Engineer: How does a binder hold a site that combines an exposed strand edge, greasy side chains and scattered charges? The target is an ACT domain-containing protein from Dactylosporangium, and the design is a 90-residue minibinder.

Target: MSLRHVIVQLPDRPGSLGQVTTLLGRLGVDIWQMRVLSRDGTVATDEFTVSVPGVVIDRSLPGLLEEIQGVRVLEMWSVDTAAEIAGAIV

Starting binder: SKKTTVTFEVAGITFVLVITEDDDGLGAELTSNHPDLEYFVIEVKEIPDTPQLELTVTFKDVPKKLQGIFANAIELVADAVDAVVVRRQQ

Analyst: Every structure and outcome here is computed, not measured at the bench. The binder's fifth strand pairs with the target strand running from Trp32 to Val36. Alongside it, the binder's helix covers target Leu17, Thr21, Ile31 and Met34 and forms salt bridges with Asp30 and Arg39.

Engineer: The first trial is Q52W/K60I, both in binder loops. Gln52 grazes target Ser38, and Lys60 shares a backbone hydrogen bond with target Trp32. What happens?

Analyst: The pair is predicted to destabilize the complex greatly. No reliable bound arrangement emerges, so contacts cannot explain the loss or assign it to either edit.

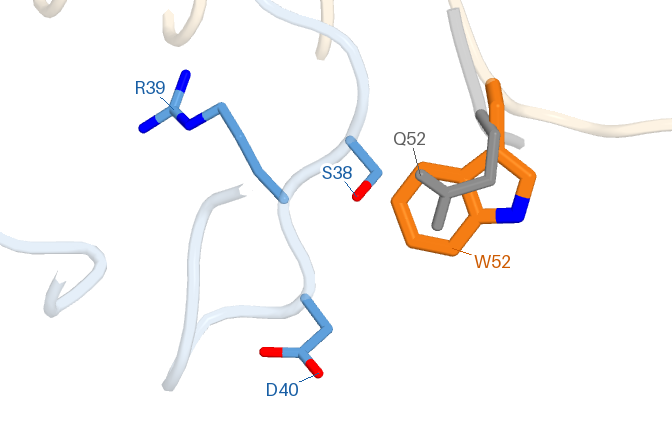
Q52W is shown near target Ser38, Arg39 and Asp40, with the old side chain gray, the new one orange and target residues blue. In every panel, a dashed line is a polar contact in that particular model; only those that persist from model to model count as bonds in the text.

Engineer: What about F59N/A71N? Loop residue Phe59 lies against target Ile31 and Met34 and bonds to Trp32 backbone to backbone. Ala71, on the helix, touches target Leu17 and Thr21.

Analyst: That is a large predicted loss, and the binder's placement becomes uncertain. Polar amides probably suit these mostly nonpolar surroundings poorly, though the two effects cannot be separated.

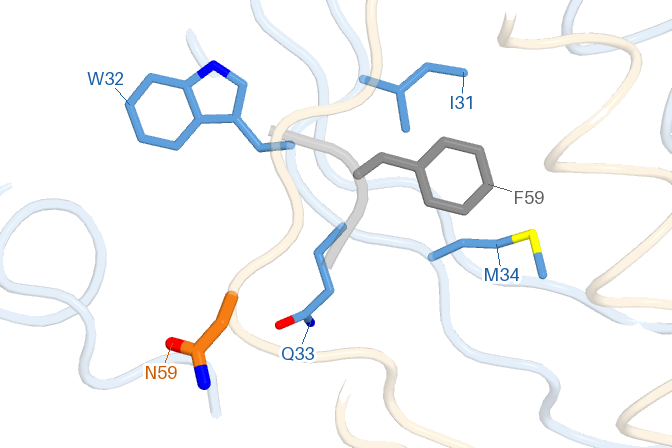
F59N, laid onto the earlier design's pose, appears with target Ile31, Trp32, Gln33 and Met34.

Engineer: Leu55, on the binder's pairing strand, meets target Val36 through both packing and a backbone hydrogen bond. How does L55W fare?

Analyst: Computed binding goes down sharply. There is no trustworthy complex to inspect, but the indole may be too bulky for the space beside the paired strands.

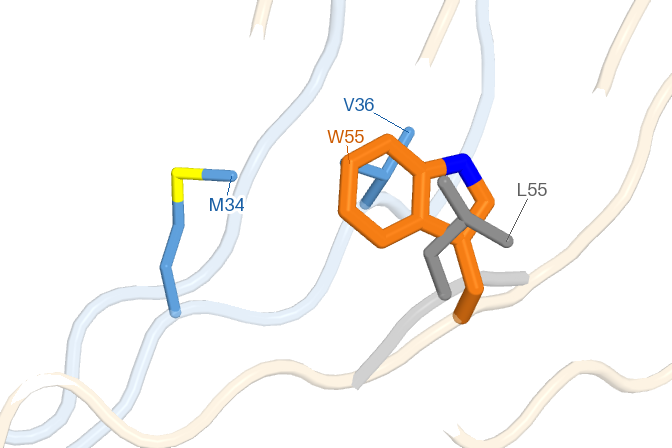
L55W is shown with target Met34 and Val36.

Engineer: And I74Y, where the helix's isoleucine rests on target Met34?

Analyst: It comes out behind in the prediction. Tyr74 touches target Met34 and Val36, while binder Val57 gains packing on Met34 and binder Lys64 on target Gly28. However, binder Leu55 loses its packing against Val36, so the ring may be displacing a well-fitted neighbor.

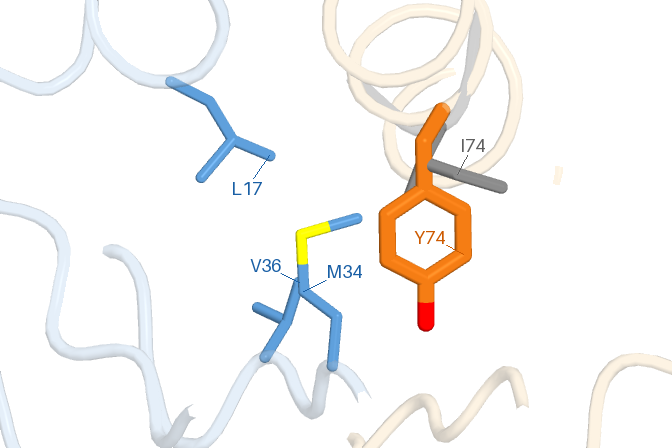
I74Y appears among target Leu17, Met34 and Val36.

Engineer: F59Y/E75G changes the phenylalanine over target Ile31 and Met34, plus a helix glutamate that touches target Leu17 and hydrogen-bonds to the backbone of Gly15 and Leu17. What follows?

Analyst: The predicted effect is strongly negative, with no dependable binding geometry. Tyrosine might bury an unpaired hydroxyl, while glycine removes a side chain and tends to loosen helices. Either could be responsible.

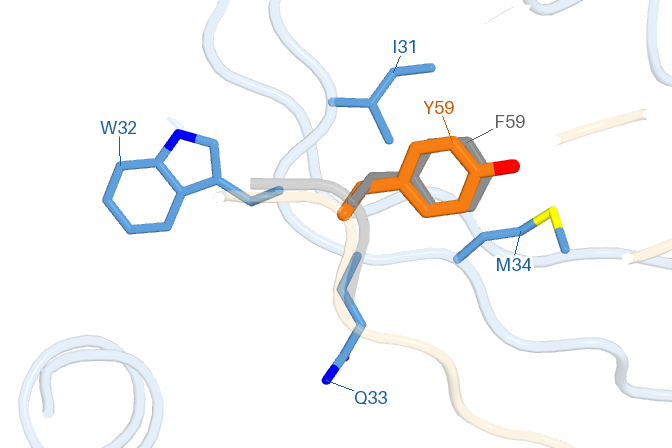
F59Y is drawn beside target Ile31, Trp32, Gln33 and Met34.

Engineer: What if that same glutamate, bonded to target Gly15 and Leu17, changes alone through E75Q?

Analyst: Computed binding is about level, so the start remains the working design. Gln75 keeps the Leu17 packing without those hydrogen bonds. Binder Phe59 gains contact with target Trp32, binder Gln67 bonds to target Asp30, and binder Ala78 stops packing against target Arg39. The charge seems dispensable here, although the new contacts may be compensating.

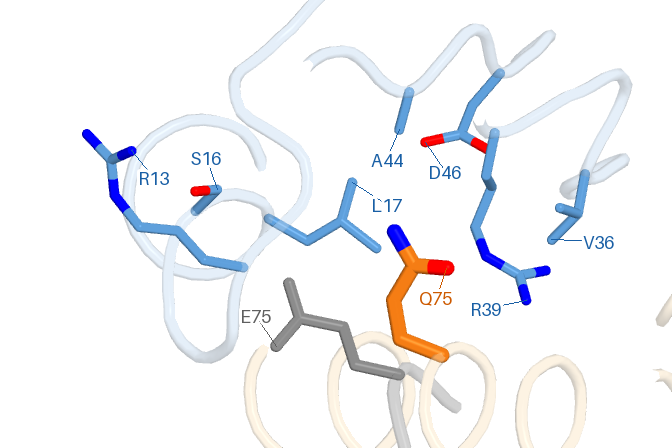
E75Q is shown with target residues including Arg13, Ser16, Leu17 and Arg39.

Engineer: Thr58, in the pairing strand, only brushes target Trp32 and Gln33. What does T58P do?

Analyst: It brings a large predicted gain and becomes the working design. Pro58 scarcely meets Trp32, and the only added contact is binder Ile74 against target Leu17, which hardly explains so much. Proline restricts the backbone and may hold the strand's end in a shape suited to pairing.

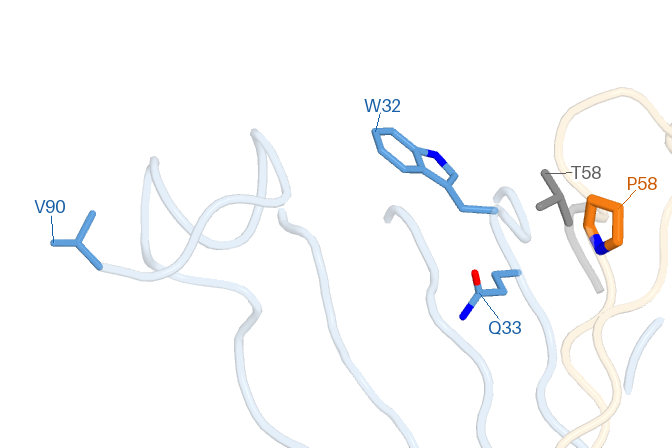
T58P appears with target Trp32, Gln33 and Val90.

Engineer: On that background comes A71K/E75M. Ala71 sits against target Leu17 and Thr21, while Glu75 now touches target Pro14 as well as Leu17 and retains its hydrogen bonds. How does it compare?

Analyst: It falls far behind in the prediction, with no convincing placement on the target. Lysine may crowd a snug position and bury a charge, and methionine gives up a polar tip, but neither edit is isolated.

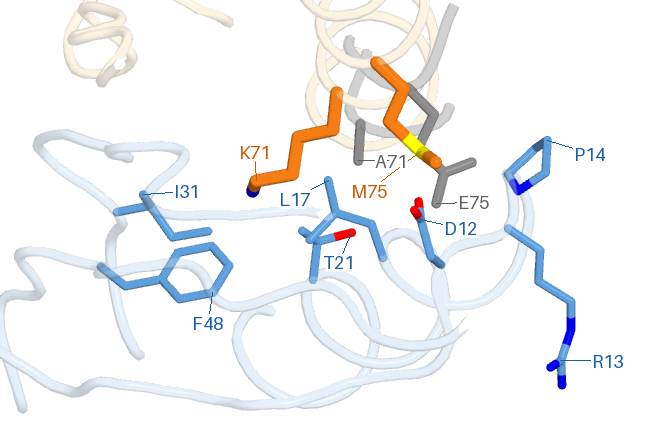
A71K/E75M is shown with target residues including Pro14, Leu17, Thr21 and Ile31.

Engineer: And T5I? Thr5, in the binder's first strand, has no lasting contact with the target.

Analyst: The predicted effect is neutral, and the edit is not kept. Ile5 also stays clear of the target, which probably explains the indifference.

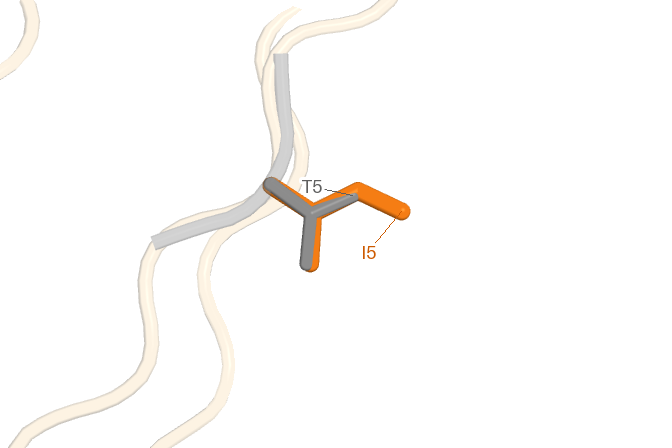
T5I is shown with no target residue near enough to draw.

Engineer: Glu54, on the pairing strand, forms a salt bridge with target Arg35 and leans on Leu37. What comes of E54F?

Analyst: It is predicted to destabilize the complex. Phe54 lies against both target residues, but the salt bridge is gone. Packing apparently does not repay the lost charge pairing.

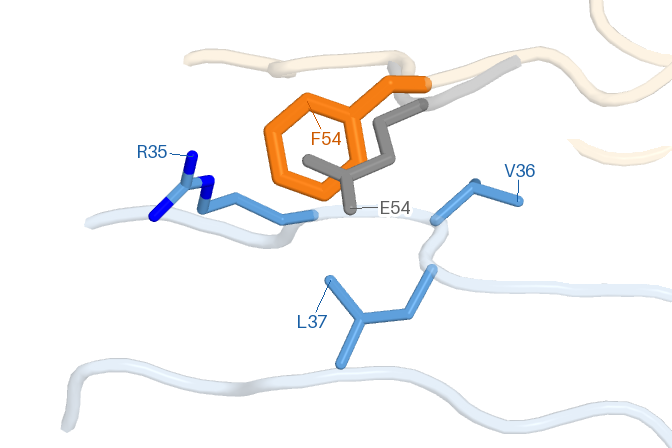
E54F is drawn with target Arg35, Val36 and Leu37.

Engineer: In L53A/D82E, the strand's Leu53 has only glancing contact with target Val36 and Leu37, and the helix's Asp82 makes a salt bridge to target Arg39. What is the result?

Analyst: Computed binding goes up, and both edits join T58P in the working design. Ala53 just skims Val36, and Glu82 keeps the bridge. The longer acid may reach Arg39 more comfortably, or alanine may ease crowding; the contacts do not settle it.

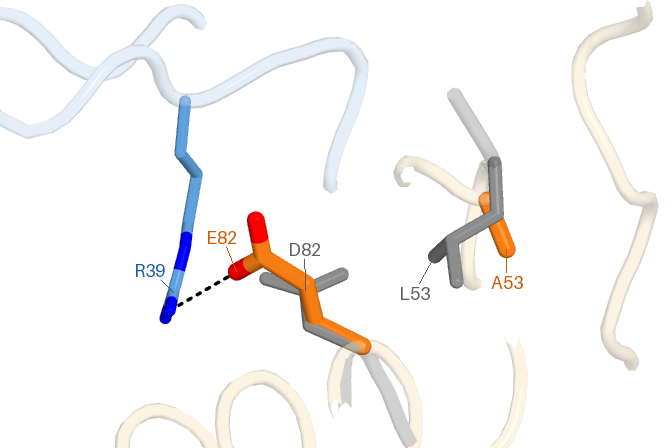
L53A/D82E appears with target Arg39.

Engineer: How about L55Y/Q67G? Leu55 holds target Val36, while Gln67, on the helix, touches target Ile31 and bonds through its own backbone to target Thr21.

Analyst: The predicted loss is large. Tyr55 keeps the Val36 contacts and Gly67 keeps the Thr21 bond, but its Ile31 packing disappears, and binder Ile74 parts from target Met34. Extra bulk on the strand, a more flexible helix, or both could account for it.

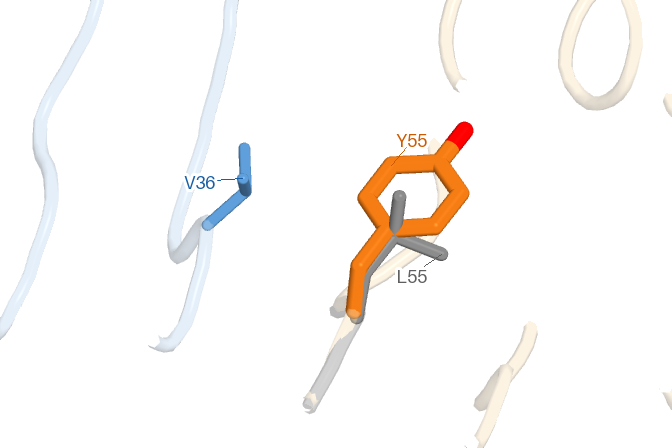
L55Y is shown beside target Val36.

Engineer: Consider Q52N/E75N. In the working design, Gln52 bonds to the backbone of target Arg39. Glu75 touches target Pro14 and Leu17, bonds to the backbone of Gly15, Ser16 and Leu17, and meets Arg39 through its own backbone.

Analyst: Computed binding drops steeply. Both Arg39 bonds survive, and Asn75 still touches Leu17, but it loses Pro14 and the bonds at the start of the target helix. Binder Phe59 also leaves target Thr21, and binder Ile74 leaves Leu17. Since glutamine is tolerated without such bonds, shorter reach may matter more than charge, though Q52N could contribute.

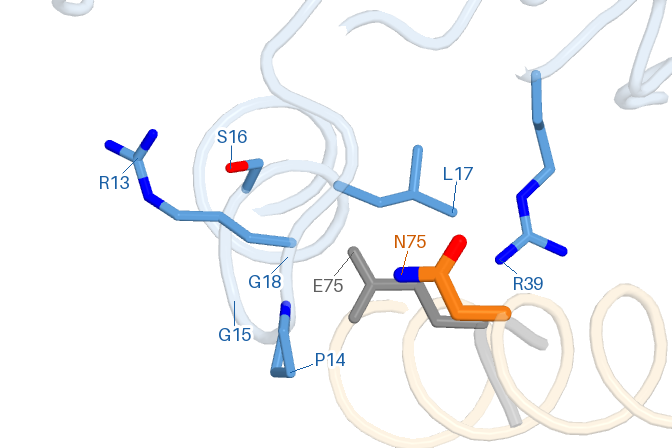
E75N is drawn with target Arg13 through Gly18, and Arg39.

Engineer: Thr56, midway along the pairing strand, nestles against target Gln33 and Arg35. What does T56E give?

Analyst: The predicted effect is strongly negative, even though Glu56 keeps that packing and adds a hydrogen bond to Gln33 and a salt bridge to Arg35. Binder Ala78 gains a backbone bond to target Arg39, but binder Gln67 and Ile74 lose target Thr21 and Met34, respectively. Threonine's branched side chain favors strands, so replacing it may shift how the whole binder sits.

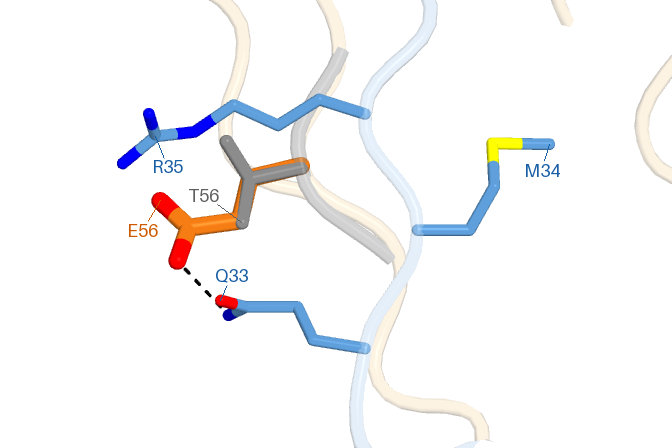
T56E appears beside target Gln33, Met34 and Arg35.

Engineer: I74T/E82T alters two helix residues: Ile74, against target Leu17 and Met34, and Glu82, paired with target Arg39. Where does it land?

Analyst: Behind the working design in the prediction. Thr74 hardly reaches its partners, Thr82 has no persistent contact, and binder Phe59 and Gln67 both lose target Thr21. Reduced nonpolar packing and the missing salt bridge are both plausible causes.

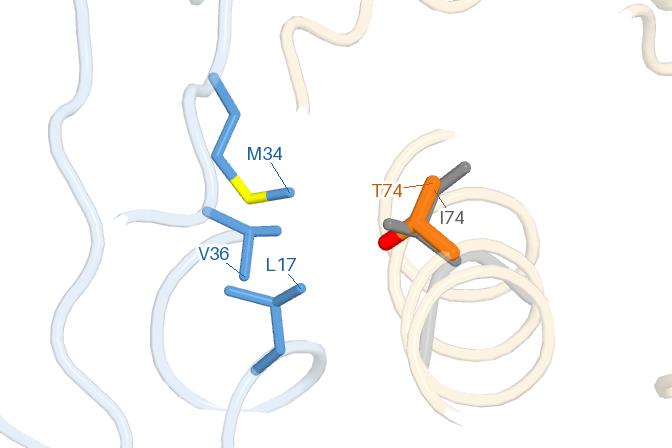
I74T is shown with target Leu17, Met34 and Val36.

Engineer: And Q67Y, at the helix glutamine that touches target Ile31 and has a backbone bond to target Thr21?

Analyst: It is predicted to stabilize the complex greatly and is carried forward. Tyr67 keeps those contacts, spreads over target Thr21 and Gly25, and hydrogen-bonds to the backbone of Ile31. Binder Phe59 trades target Thr21 for Gln33. Glycine's lack of a side chain probably leaves room for the ring, while the hydroxyl finds a polar partner.

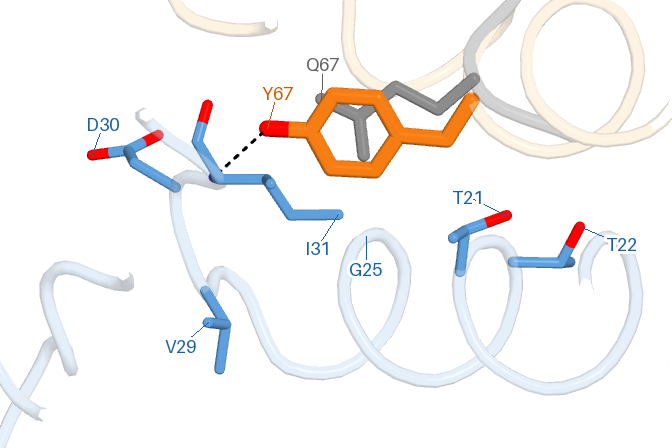
Q67Y is drawn with target residues including Thr21, Gly25 and Ile31.

Engineer: Which design ranks highest overall?

Analyst: The one carrying L53A/T58P/Q67Y/D82E, which comes out far ahead of the start in the prediction and has a confidently modelled interface.

Final binder: SKKTTVTFEVAGITFVLVITEDDDGLGAELTSNHPDLEYFVIEVKEIPDTPQAELTVPFKDVPKKLYGIFANAIELVADAVEAVVVRRQQ

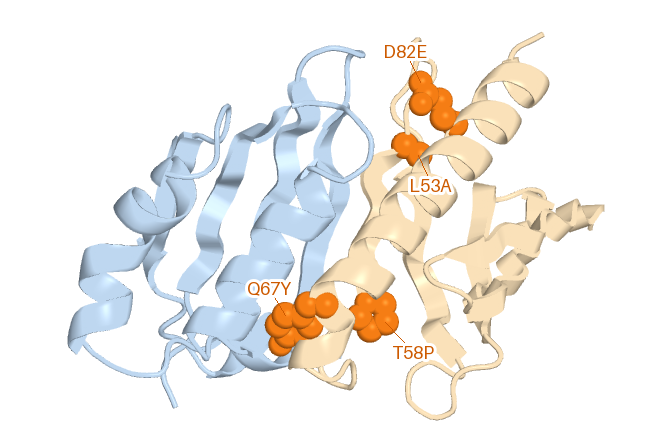
The final complex shows the target in pale blue, the binder in pale orange and side chains that differ from the start as orange spheres.

Engineer: So what does this target want from a binder?

Analyst: The predictions favor backbone pairing from binder Leu55, Val57, Phe59 and Lys60 to target Val36, Met34 and Trp32, supported by threonine at 56 and proline at 58. Beside that, they favor closely fitted nonpolar residues at binder Leu55, Phe59, Ala71 and Ile74, and a tyrosine at 67 that both packs and hydrogen-bonds. Binder acids at 54, 79 and 82 meet target Arg35 and Arg39, and binder Lys64 meets target Asp30. Position 75 appears to suit a long polar side chain, either glutamate or glutamine.

Single edits argue against tryptophan at binder position 55, tyrosine at 74, phenylalanine at 54 and glutamate at 56. Paired edits warn, less certainly, against polar replacements at 59, 71 and 74, glycine in the helix and a short residue at 75. Added contacts do not ensure a predicted gain, particularly when they cost existing packing on target Met34 or Val36.